# Side-chain edits in a minibinder against a Bacillaceae DnaA N-terminal domain

A surface that mixes exposed aromatic rings with hydroxyls, amides and charges poses a double problem: a binder must cover the nonpolar parts without stranding polar groups away from water. The site considered here, on a DnaA N-terminal domain-containing protein from Bacillaceae, is such a surface.

Target sequence: MNDIFDKNNIFEFWEKALDEIRKSISKPSFDTWIAPLTAHVEDQTIIITTQNDISKDWVEERYKPLLLEKIKEVGGRDFVIKIVSSETLDEEKNLSFTSRIKGLDQNQALGYFLLACKDANVPEETIKEVYKNMKWYFDMKSREDAEEEGHKWFRSLIKS

Starting binder sequence: SEEEVLEEILEILERIDGGMSLAQVIDAIMAELYQEAKKNGDFAPYFIAIEILQKIEKADKKQ

Folding the sequences together gives this model.
């Protein structure tokens, strides 16, 4: 069996696990709770995604041991799994967006900068120079100092 | 209401194969209620049924 952490092997692995689970539970239960599940790998963990929070709660409460058992049978060893909901992922994106409004990570801040420059037709050489300077300031200033000093300078600029 | 959900549970039970364990019966009932709730856009009956059926399951295990 190929290592499922190879980026192309998770689909075949997951289909085999689903087939083993299909044999173990009723068709209505399989079709409702298990068949809609998808799987991918992140950081040595098998991430199993449910359609919504309700399905996540049910699957985690009633099917997590069966999932672990059948994944072990197919993979030949113990695996770490994490059950997540498509709705929770959307909420995490929304919470991440709210956090981005108040405290973006560096790459997110650079992404917004680049989109704004694109829309404002900023010359390419200016974009490159500011991008480089932003990366430097991420290393050289705390988020709090950069926020305070940058806005102080900007307010003084527009007042004149 | 709780009575309306109980009536629906009983209707589903009449369609279930009698060879299933209590846990399998509960899983099947909740699967059907889940599908109906998704179709209707209303999960209140699903949550009412979960409380009823999980209490029954816990009571059965204590006996």
């Amino acid at each position: 069996m190929n290592d499922i952490f190879d980026k192309n092997n998770i689909f075949e692995f997951w289909e085999k696990a689903l087939d083993e689970i299909r044999k173990s539970i009723s068709k209505p239960s399989f079709d409702t709770w298990i068949a809609p599940l998808t799987a991918h790998v992140e950081d040595q963990t098998i991430i199993i995604t449910t359609q919504n929070d309700i399905s996540k709660d049910w699957v985690e409460e009633r099917y997590k041991p069966l999932l672990l058992e059948k994944i072990k049978e197919v993979g030949g060893r113990d695996f770490v799994i994490k059950i997540v909901s498509s709705e929770t992922l959307d909420e995490e994106k929304n919470l991440s967006f709210t956090s981005r409004i108040k405290g973006l990570d560096q790459n997110q801040a650079l992404g917004y900068f680049l989109l704004a420059c694109k829309d404002a037709n900023v010359p390419e050489e200016t974009i490159k120079e500011v991008y480089k300077n932003m990366k430097w300031y991420f290393d050289m200033k705390s988020r709090e100092d950069a926020e305070e000093e940058g806005h102080k300078w900007f307010r003084s600029l527009i007042k004149s | 209401s709780e009575e309306e959900v109980l009536e629906e549970i009983l209707e589903i039970l009449e369609r279930i194969d009698g060879g299933m364990s209590l846990a399998q019966v509960i899983d099947a009932i909740m699967a059907e209620l889940y599908q109906e709730a998704k179709k209707n856009g209303d999960f209140a009956p699903y949550f009412i049924a979960i409380e009823i059926l999980q209490k029954i399951e816990k009571a059965d295990k204590k006996q």

The 63-residue binder faced the target with its second and third helices, covering target Trp33, Ile54 and Trp58 and reaching polar neighbours such as Thr32, Asn52 and Arg62. Every structure was predicted and every binding outcome was inferred from those predictions, with nothing measured. Each round edited the best design so far, called the reference.

## Round 1: A28I

Binder Ala28, on helix 2, only grazed target Ser29. Its replacement by isoleucine was predicted to strengthen binding, and the variant became the reference. Ile28 rested against target Ser26 and Pro28, suggesting that the larger side chain reached surface that a methyl group had left uncovered.

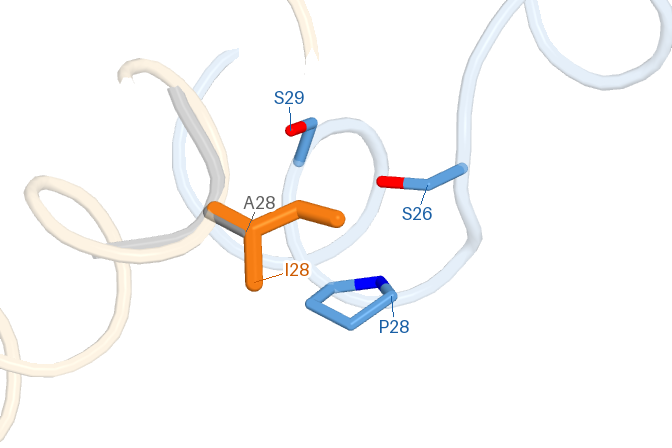
A28I with target Ser26, Pro28 and Ser29, showing the old side chain in gray, the new one in orange and target residues in blue. Throughout, dashed lines are the polar contacts of just the one model drawn; the text goes by what most predictions agree on, which may be fewer bonds.

## Round 2: Y34F/Y46H

Binder Tyr34, on helix 2, lay against target Thr32, Trp33 and Ile54 and hydrogen-bonded to Asn52, while binder Tyr46, on helix 3, touched target Trp33 and Ile54. The variant scored far below the reference. Phe34 still packed but lacked the hydrogen bond, and His46 touched only target Ile54. Binder Ile28 and Ile50 also lost target Pro28 and Trp58, respectively. The missing hydroxyl, the smaller ring at position 46, or both could have been responsible.

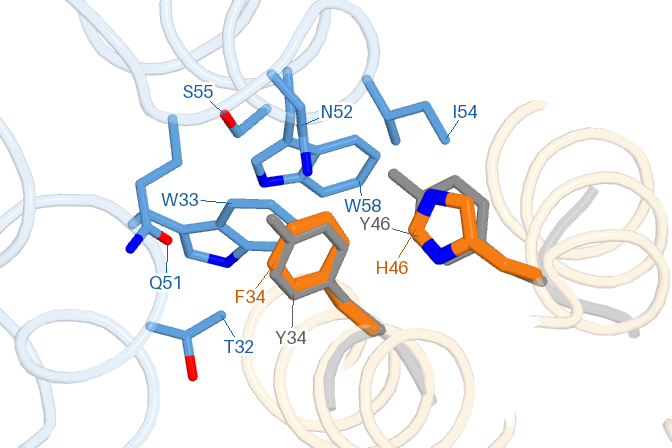
Y34F/Y46H with target Thr32, Trp33, Asn52, Ile54 and neighbours.

## Round 3: Y46M/E57I

Binder Tyr46 covered target Trp33 and Ile54, and binder Glu57, farther along helix 3, formed a salt bridge with target Arg62. The calculation strongly disfavored these edits. No reliable binding arrangement emerged, plausibly because an aromatic contact and a charge pair were removed together.

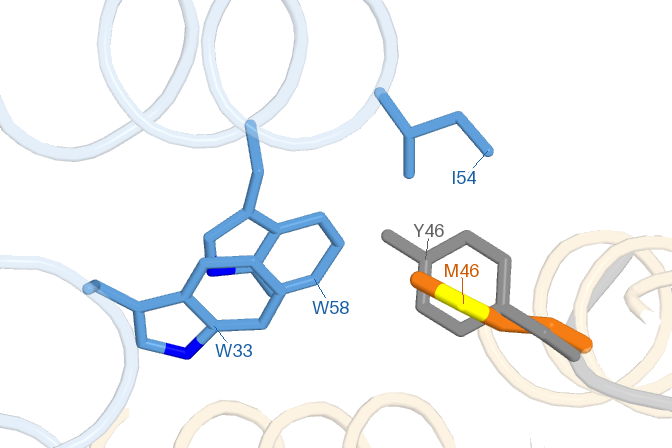
Y46M laid onto the reference pose, with target Trp33, Ile54 and Trp58.

## Round 4: I26G/F47Y

Binder Ile26, on helix 2, brushed target Trp58 and Arg62, and binder Phe47, on helix 3, leaned on target Ile54. The modelled interaction got weaker. Tyr47 kept that contact, but binder Asp27 lost its salt bridge to target Arg62, and binder Gln54 its hydrogen bond to target Glu61. Glycine may have loosened helix 2, although the added hydroxyl could also have contributed.

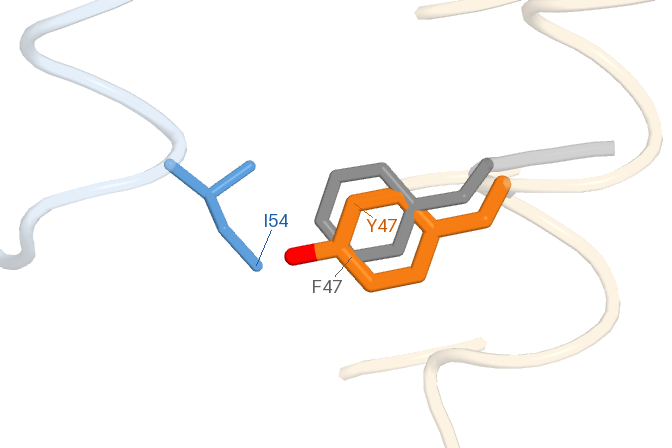
F47Y beside target Ile54.

## Round 5: Q54R

Binder Gln54, on helix 3, hydrogen-bonded to target Glu61. With arginine there, the design scored about level with the reference, which was retained. Arg54 formed a salt bridge with the same glutamate, but the costs of desolvating the charges and ordering a long side chain may have offset the attraction.

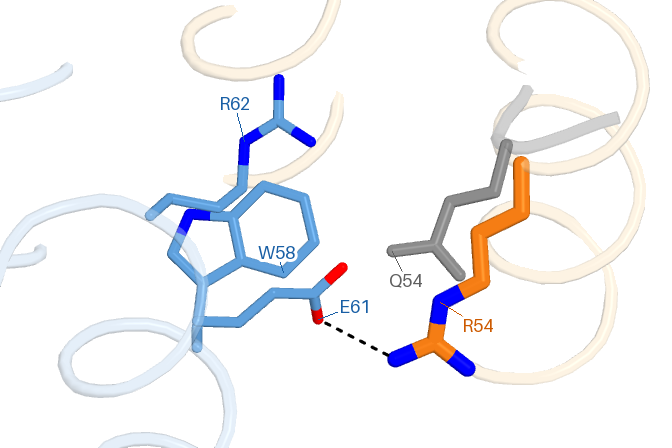
Q54R with target Trp58, Glu61 and Arg62.

## Round 6: I26S/M30V

On helix 2, binder Ile26 lightly touched target Trp58 and Arg62, while binder Met30 packed against that tryptophan. The variant underperformed in silico by a wide margin. Val30 contacted target Trp33 and Trp58, but the new serine had no lasting target partner. Binder Asp27 lost its salt bridge, Ile28 its contact with target Pro28, and Gln54 its hydrogen bond. Serine and valine both form helices less readily than the residues they replaced, which may have unsettled this segment.

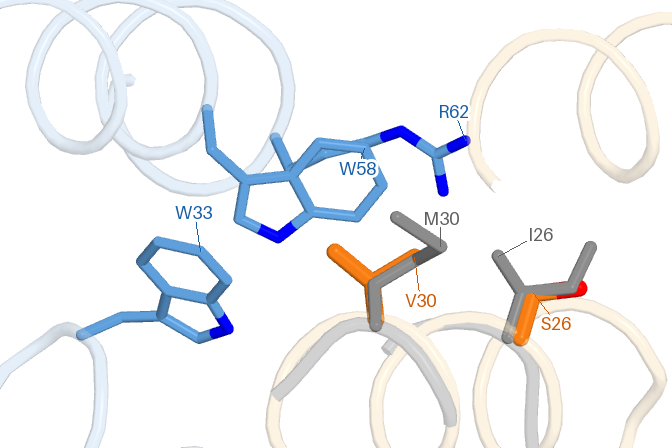
I26S/M30V with target Trp33, Trp58 and Arg62.

## Round 7: Y34R/F47Y

Binder Tyr34 spanned target Thr32, Trp33, Asn52 and Ile54, sharing the last with binder Phe47. These edits were predicted to weaken binding greatly. The binder could not be placed with confidence. A flexible, charged arginine is probably a poor substitute for a ring on this patch, though its effect was not isolated.

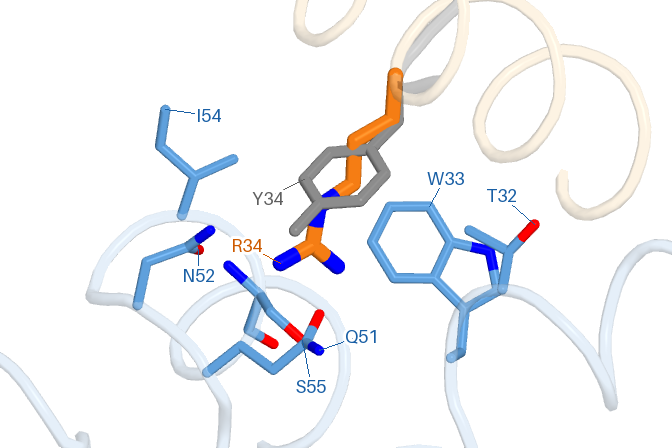
Y34R laid onto the reference pose, with target Thr32, Trp33, Asn52, Ile54 and neighbours.

## Round 8: L13A/K38M

Binder Leu13, on helix 1, had no persistent target contact, and binder Lys38, on helix 2, just reached target Gln51. The pair was favored by the calculation, and both edits entered the reference. Ala13 stayed off the interface, and Met38 only skimmed target Asn52. Binder Tyr34, however, gained a hydrogen bond to target Gln51 and packing against Ser55, while binder Gln54 lost its bond to target Glu61. The benefit may have come indirectly from a better-seated tyrosine, and neither edit alone can be credited.

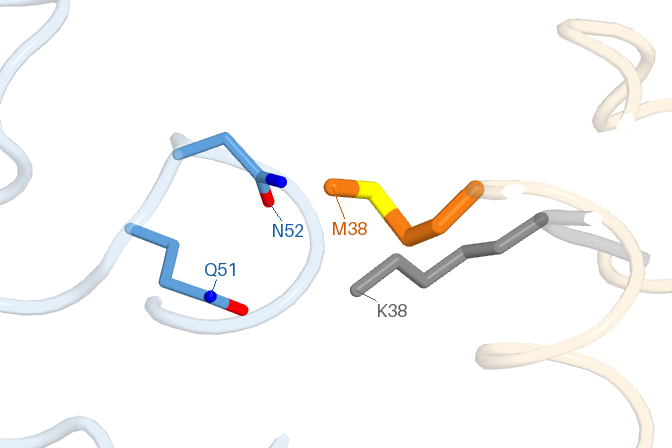
K38M with target Gln51 and Asn52.

## Round 9: D17P/I50L

Binder Asp17 sat in a loop without a stable target contact, and binder Ile50, on helix 3, rested on target Trp58. The variant outperformed the reference in silico and replaced it. Pro17 remained outside the interface, and Leu50 kept the tryptophan contact. Binder Asp27 gained a hydrogen bond to target Trp33 and packing against Trp58. Leucine may have fitted the helix and the indole ring better, or proline may have stiffened the loop.

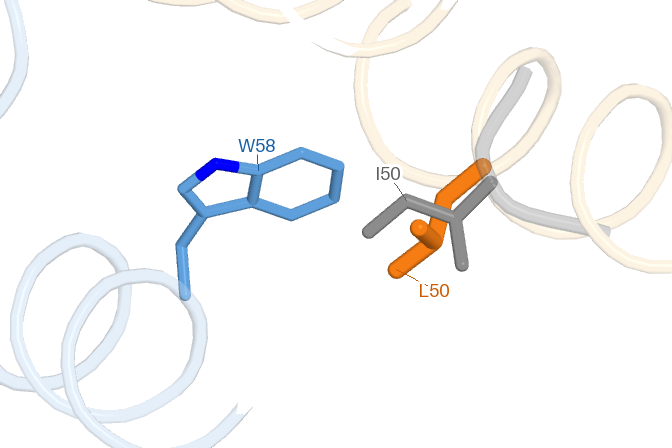
I50L beside target Trp58.

## Round 10: D27E/E57D

Binder Asp27, on helix 2, now hydrogen-bonded to target Ser29, Trp33, Trp58 and Tyr63, while binder Glu57 paired with target Arg62. The modelled interaction became much weaker. No dependable pose was found. Both charges were preserved, so side-chain length probably mattered at one or both positions.

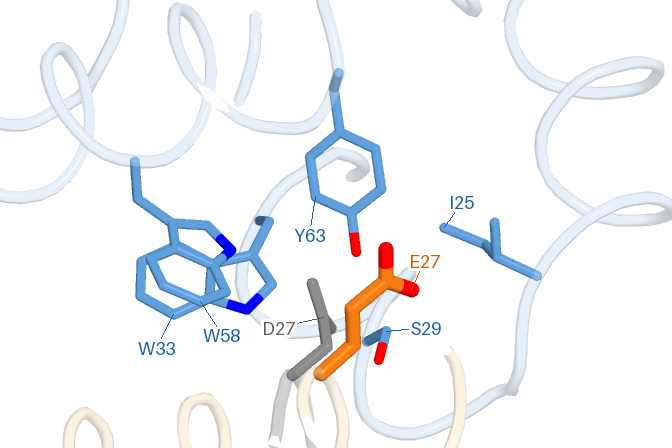
D27E with target Ile25, Ser29, Trp33, Trp58 and Tyr63.

## Round 11: I26T/Q35M

Binder Ile26 made glancing contact with target Trp58 and Arg62, and binder Gln35, also on helix 2, packed against and hydrogen-bonded to target Thr32. The design scored far below the reference. The binder shifted, with Thr26 settling on target Trp58 and Met35 holding no steady contact. Losing the glutamine amide may have released a positioning bond, although threonine could also have driven the shift.

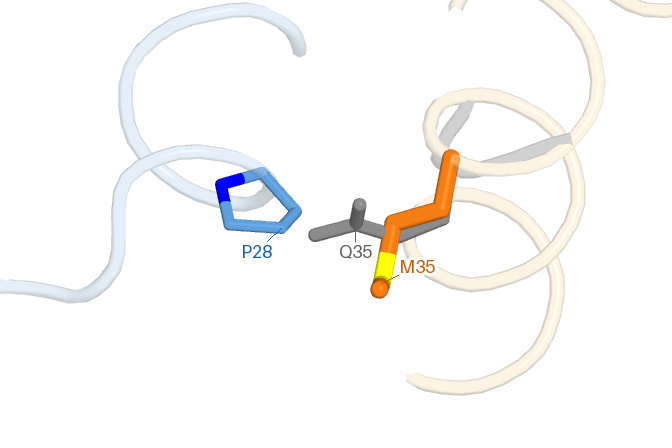
Q35M near target Pro28, with the old binder laid onto the new pose.

## Round 12: D27E/F47V

Binder Asp27 linked target Ser29, Trp33, Trp58 and Tyr63, and binder Phe47 covered target Ile54. The calculation heavily disfavored this pair. Glu27 still packed against target Trp58 but hydrogen-bonded only to Tyr63, and Val47 lost steady contact. The extra methylene probably pushed the carboxylate out of register, while valine appeared too short to reach.

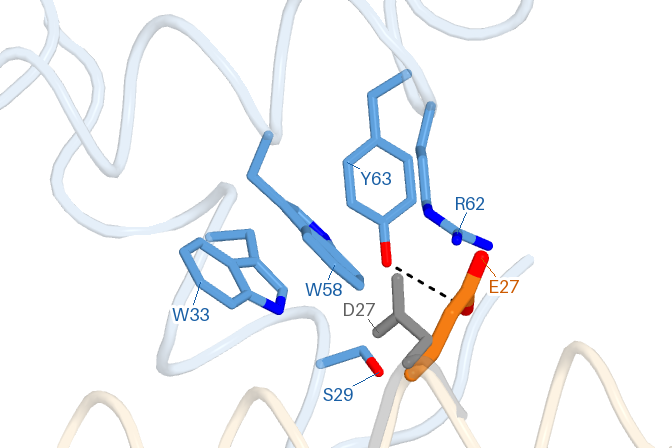
D27E with target Ser29, Trp33, Trp58, Arg62 and Tyr63.

## Round 13: A31D/Y34E

Binder Ala31, on helix 2, sat against target Thr32 and Trp33. Binder Tyr34 covered these along with target Ile54 and Ser55, and bonded to Gln51 and Asn52. Predicted binding weakened sharply. No credible complex was obtained, perhaps because burying carboxylates against a largely nonpolar patch was too costly.

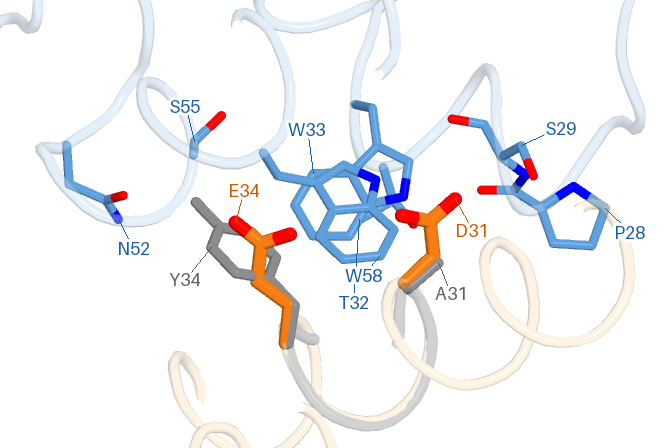
A31D/Y34E laid onto the reference pose, with target Thr32, Trp33, Asn52, Ser55 and neighbours.

## Round 14: S1G/I26V

Binder Ser1, at the chain's start, had no steady target partner, and binder Ile26 grazed target Trp58 and Arg62. The modelled interaction was essentially unchanged, and the reference stood. Gly1 stayed free of the target, and Val26 made the same faint contacts, suggesting that a smaller branched hydrophobe sufficed.

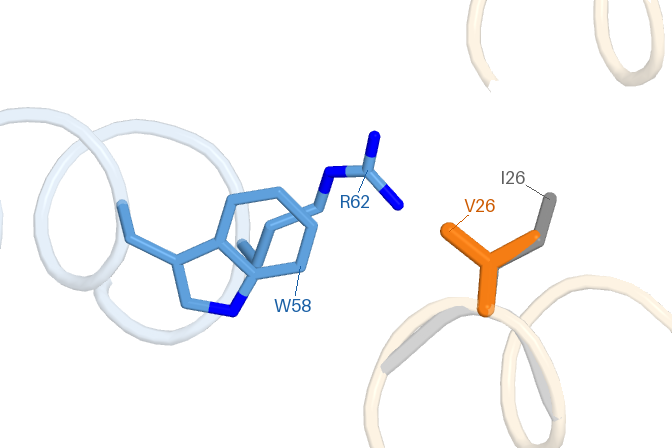
I26V with target Trp58 and Arg62.

## Round 15: E2R/I28T

Binder Glu2, on helix 1, lay outside the interface, whereas binder Ile28 covered target Ser26 and Pro28. The variant greatly underperformed in silico. Arg2 found no stable target contact, and Thr28 kept target Pro28 while hydrogen-bonding to Ser26. Binder Asp27 traded its bonds to target Ser29, Trp33 and Trp58 for a salt bridge with Arg62. That exchange may explain the decline, though the contacts do not show which edit caused it.

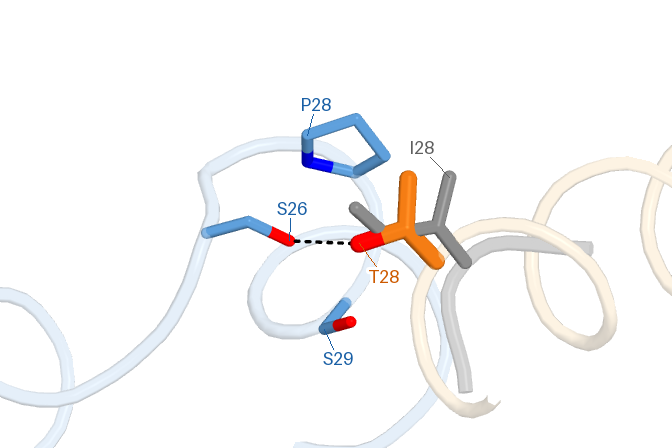
I28T with target Ser26, Pro28 and Ser29.

## Round 16: Y34S/Y46H

Binder Tyr34 and Tyr46 together covered target Trp33 and Ile54, with the former also bonding to target Gln51 and Asn52. The edits were strongly disfavored by the calculation. The binder's placement became uncertain, probably because the smaller polar side chains left much of this hydrophobic surface uncovered.

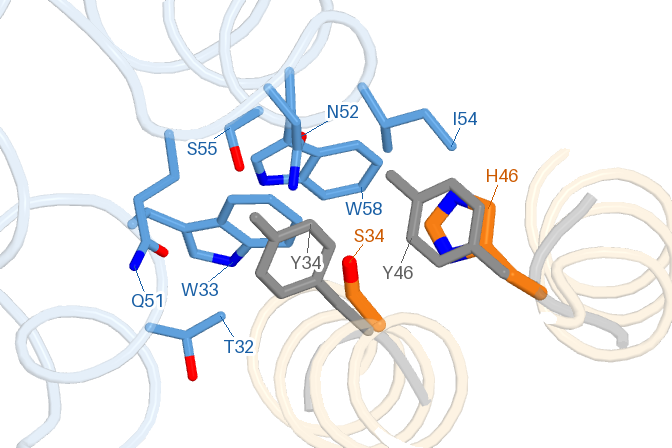
Y34S/Y46H with target Trp33, Gln51, Asn52, Ile54 and neighbours.

## Round 17: L50R/E57Q

Binder Leu50 lay on target Trp58, and binder Glu57 formed a salt bridge with target Arg62. The variant scored far below the reference. Arg50 kept the tryptophan contact and paired with target Glu61, while Gln57 and the binder's Ala23 backbone hydrogen-bonded to target Arg62. Binder Ile26 also gained packing against target Trp58. Yet binder Asp27 again gave up its bonds to target Ser29, Trp33 and Trp58 for a salt bridge with Arg62. The new contacts apparently could not offset that exchange and the lost charge at position 57.

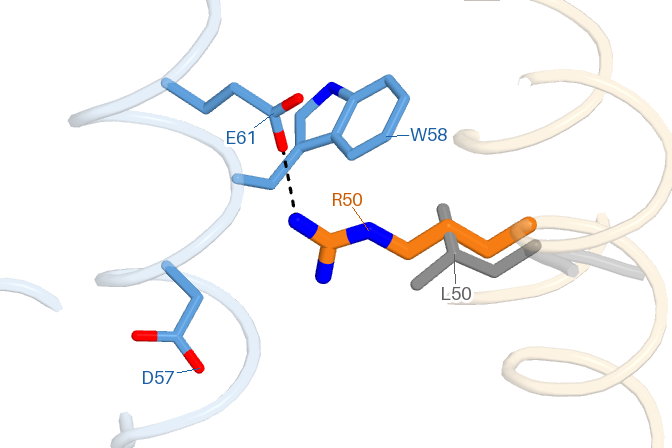
L50R with target Asp57, Trp58 and Glu61.

## The final design and what the predictions favor

The best design came from round 9. It carried L13A/D17P/A28I/K38M/I50L, scored far above the start and had a confidently predicted interface.

Final binder sequence: SEEEVLEEILEIAERIPGGMSLAQVIDIIMAELYQEAMKNGDFAPYFIALEILQKIEKADKKQ

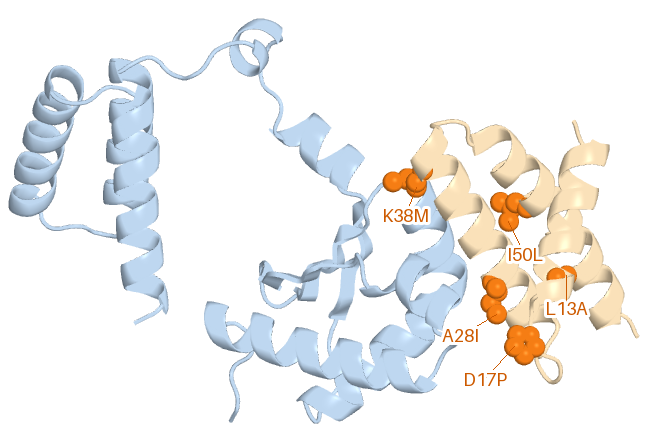
The final complex, with the target in pale blue, the binder in pale orange and side chains that differ from the start as orange spheres.

On binder helix 2, the predictions favor a short carboxylate, Asp27, accepting hydrogen bonds from target Ser29, Trp33, Trp58 and Tyr63. They favor a hydrophobe such as Ile28 against target Pro28, the only gain traced to a single edit. The preferred designs also kept binder Met30 on target Trp58, a small Ala31, and the Gln35 amide on target Thr32. Binder Tyr34 supplied both a ring for target Trp33 and Ile54 and hydrogen bonding to target Gln51 and Asn52.

On binder helix 3, the predictions favor aromatic residues at 43, 46 and 47 around target Ile54, although Phe43 was never varied. They also favor an aliphatic residue at 50 against target Trp58, and glutamate at 57 opposite target Arg62.

The calculation disfavored variants that lengthened binder Asp27, replaced either interface tyrosine or Glu57, charged positions 31 or 50, or put glycine or a polar residue at 26. All of these involved paired edits, so individual blame remains uncertain. Overall, the predictions favor covering the target's nonpolar surface while preserving well-placed hydrogen bonds, and a new salt bridge was not enough to improve a design.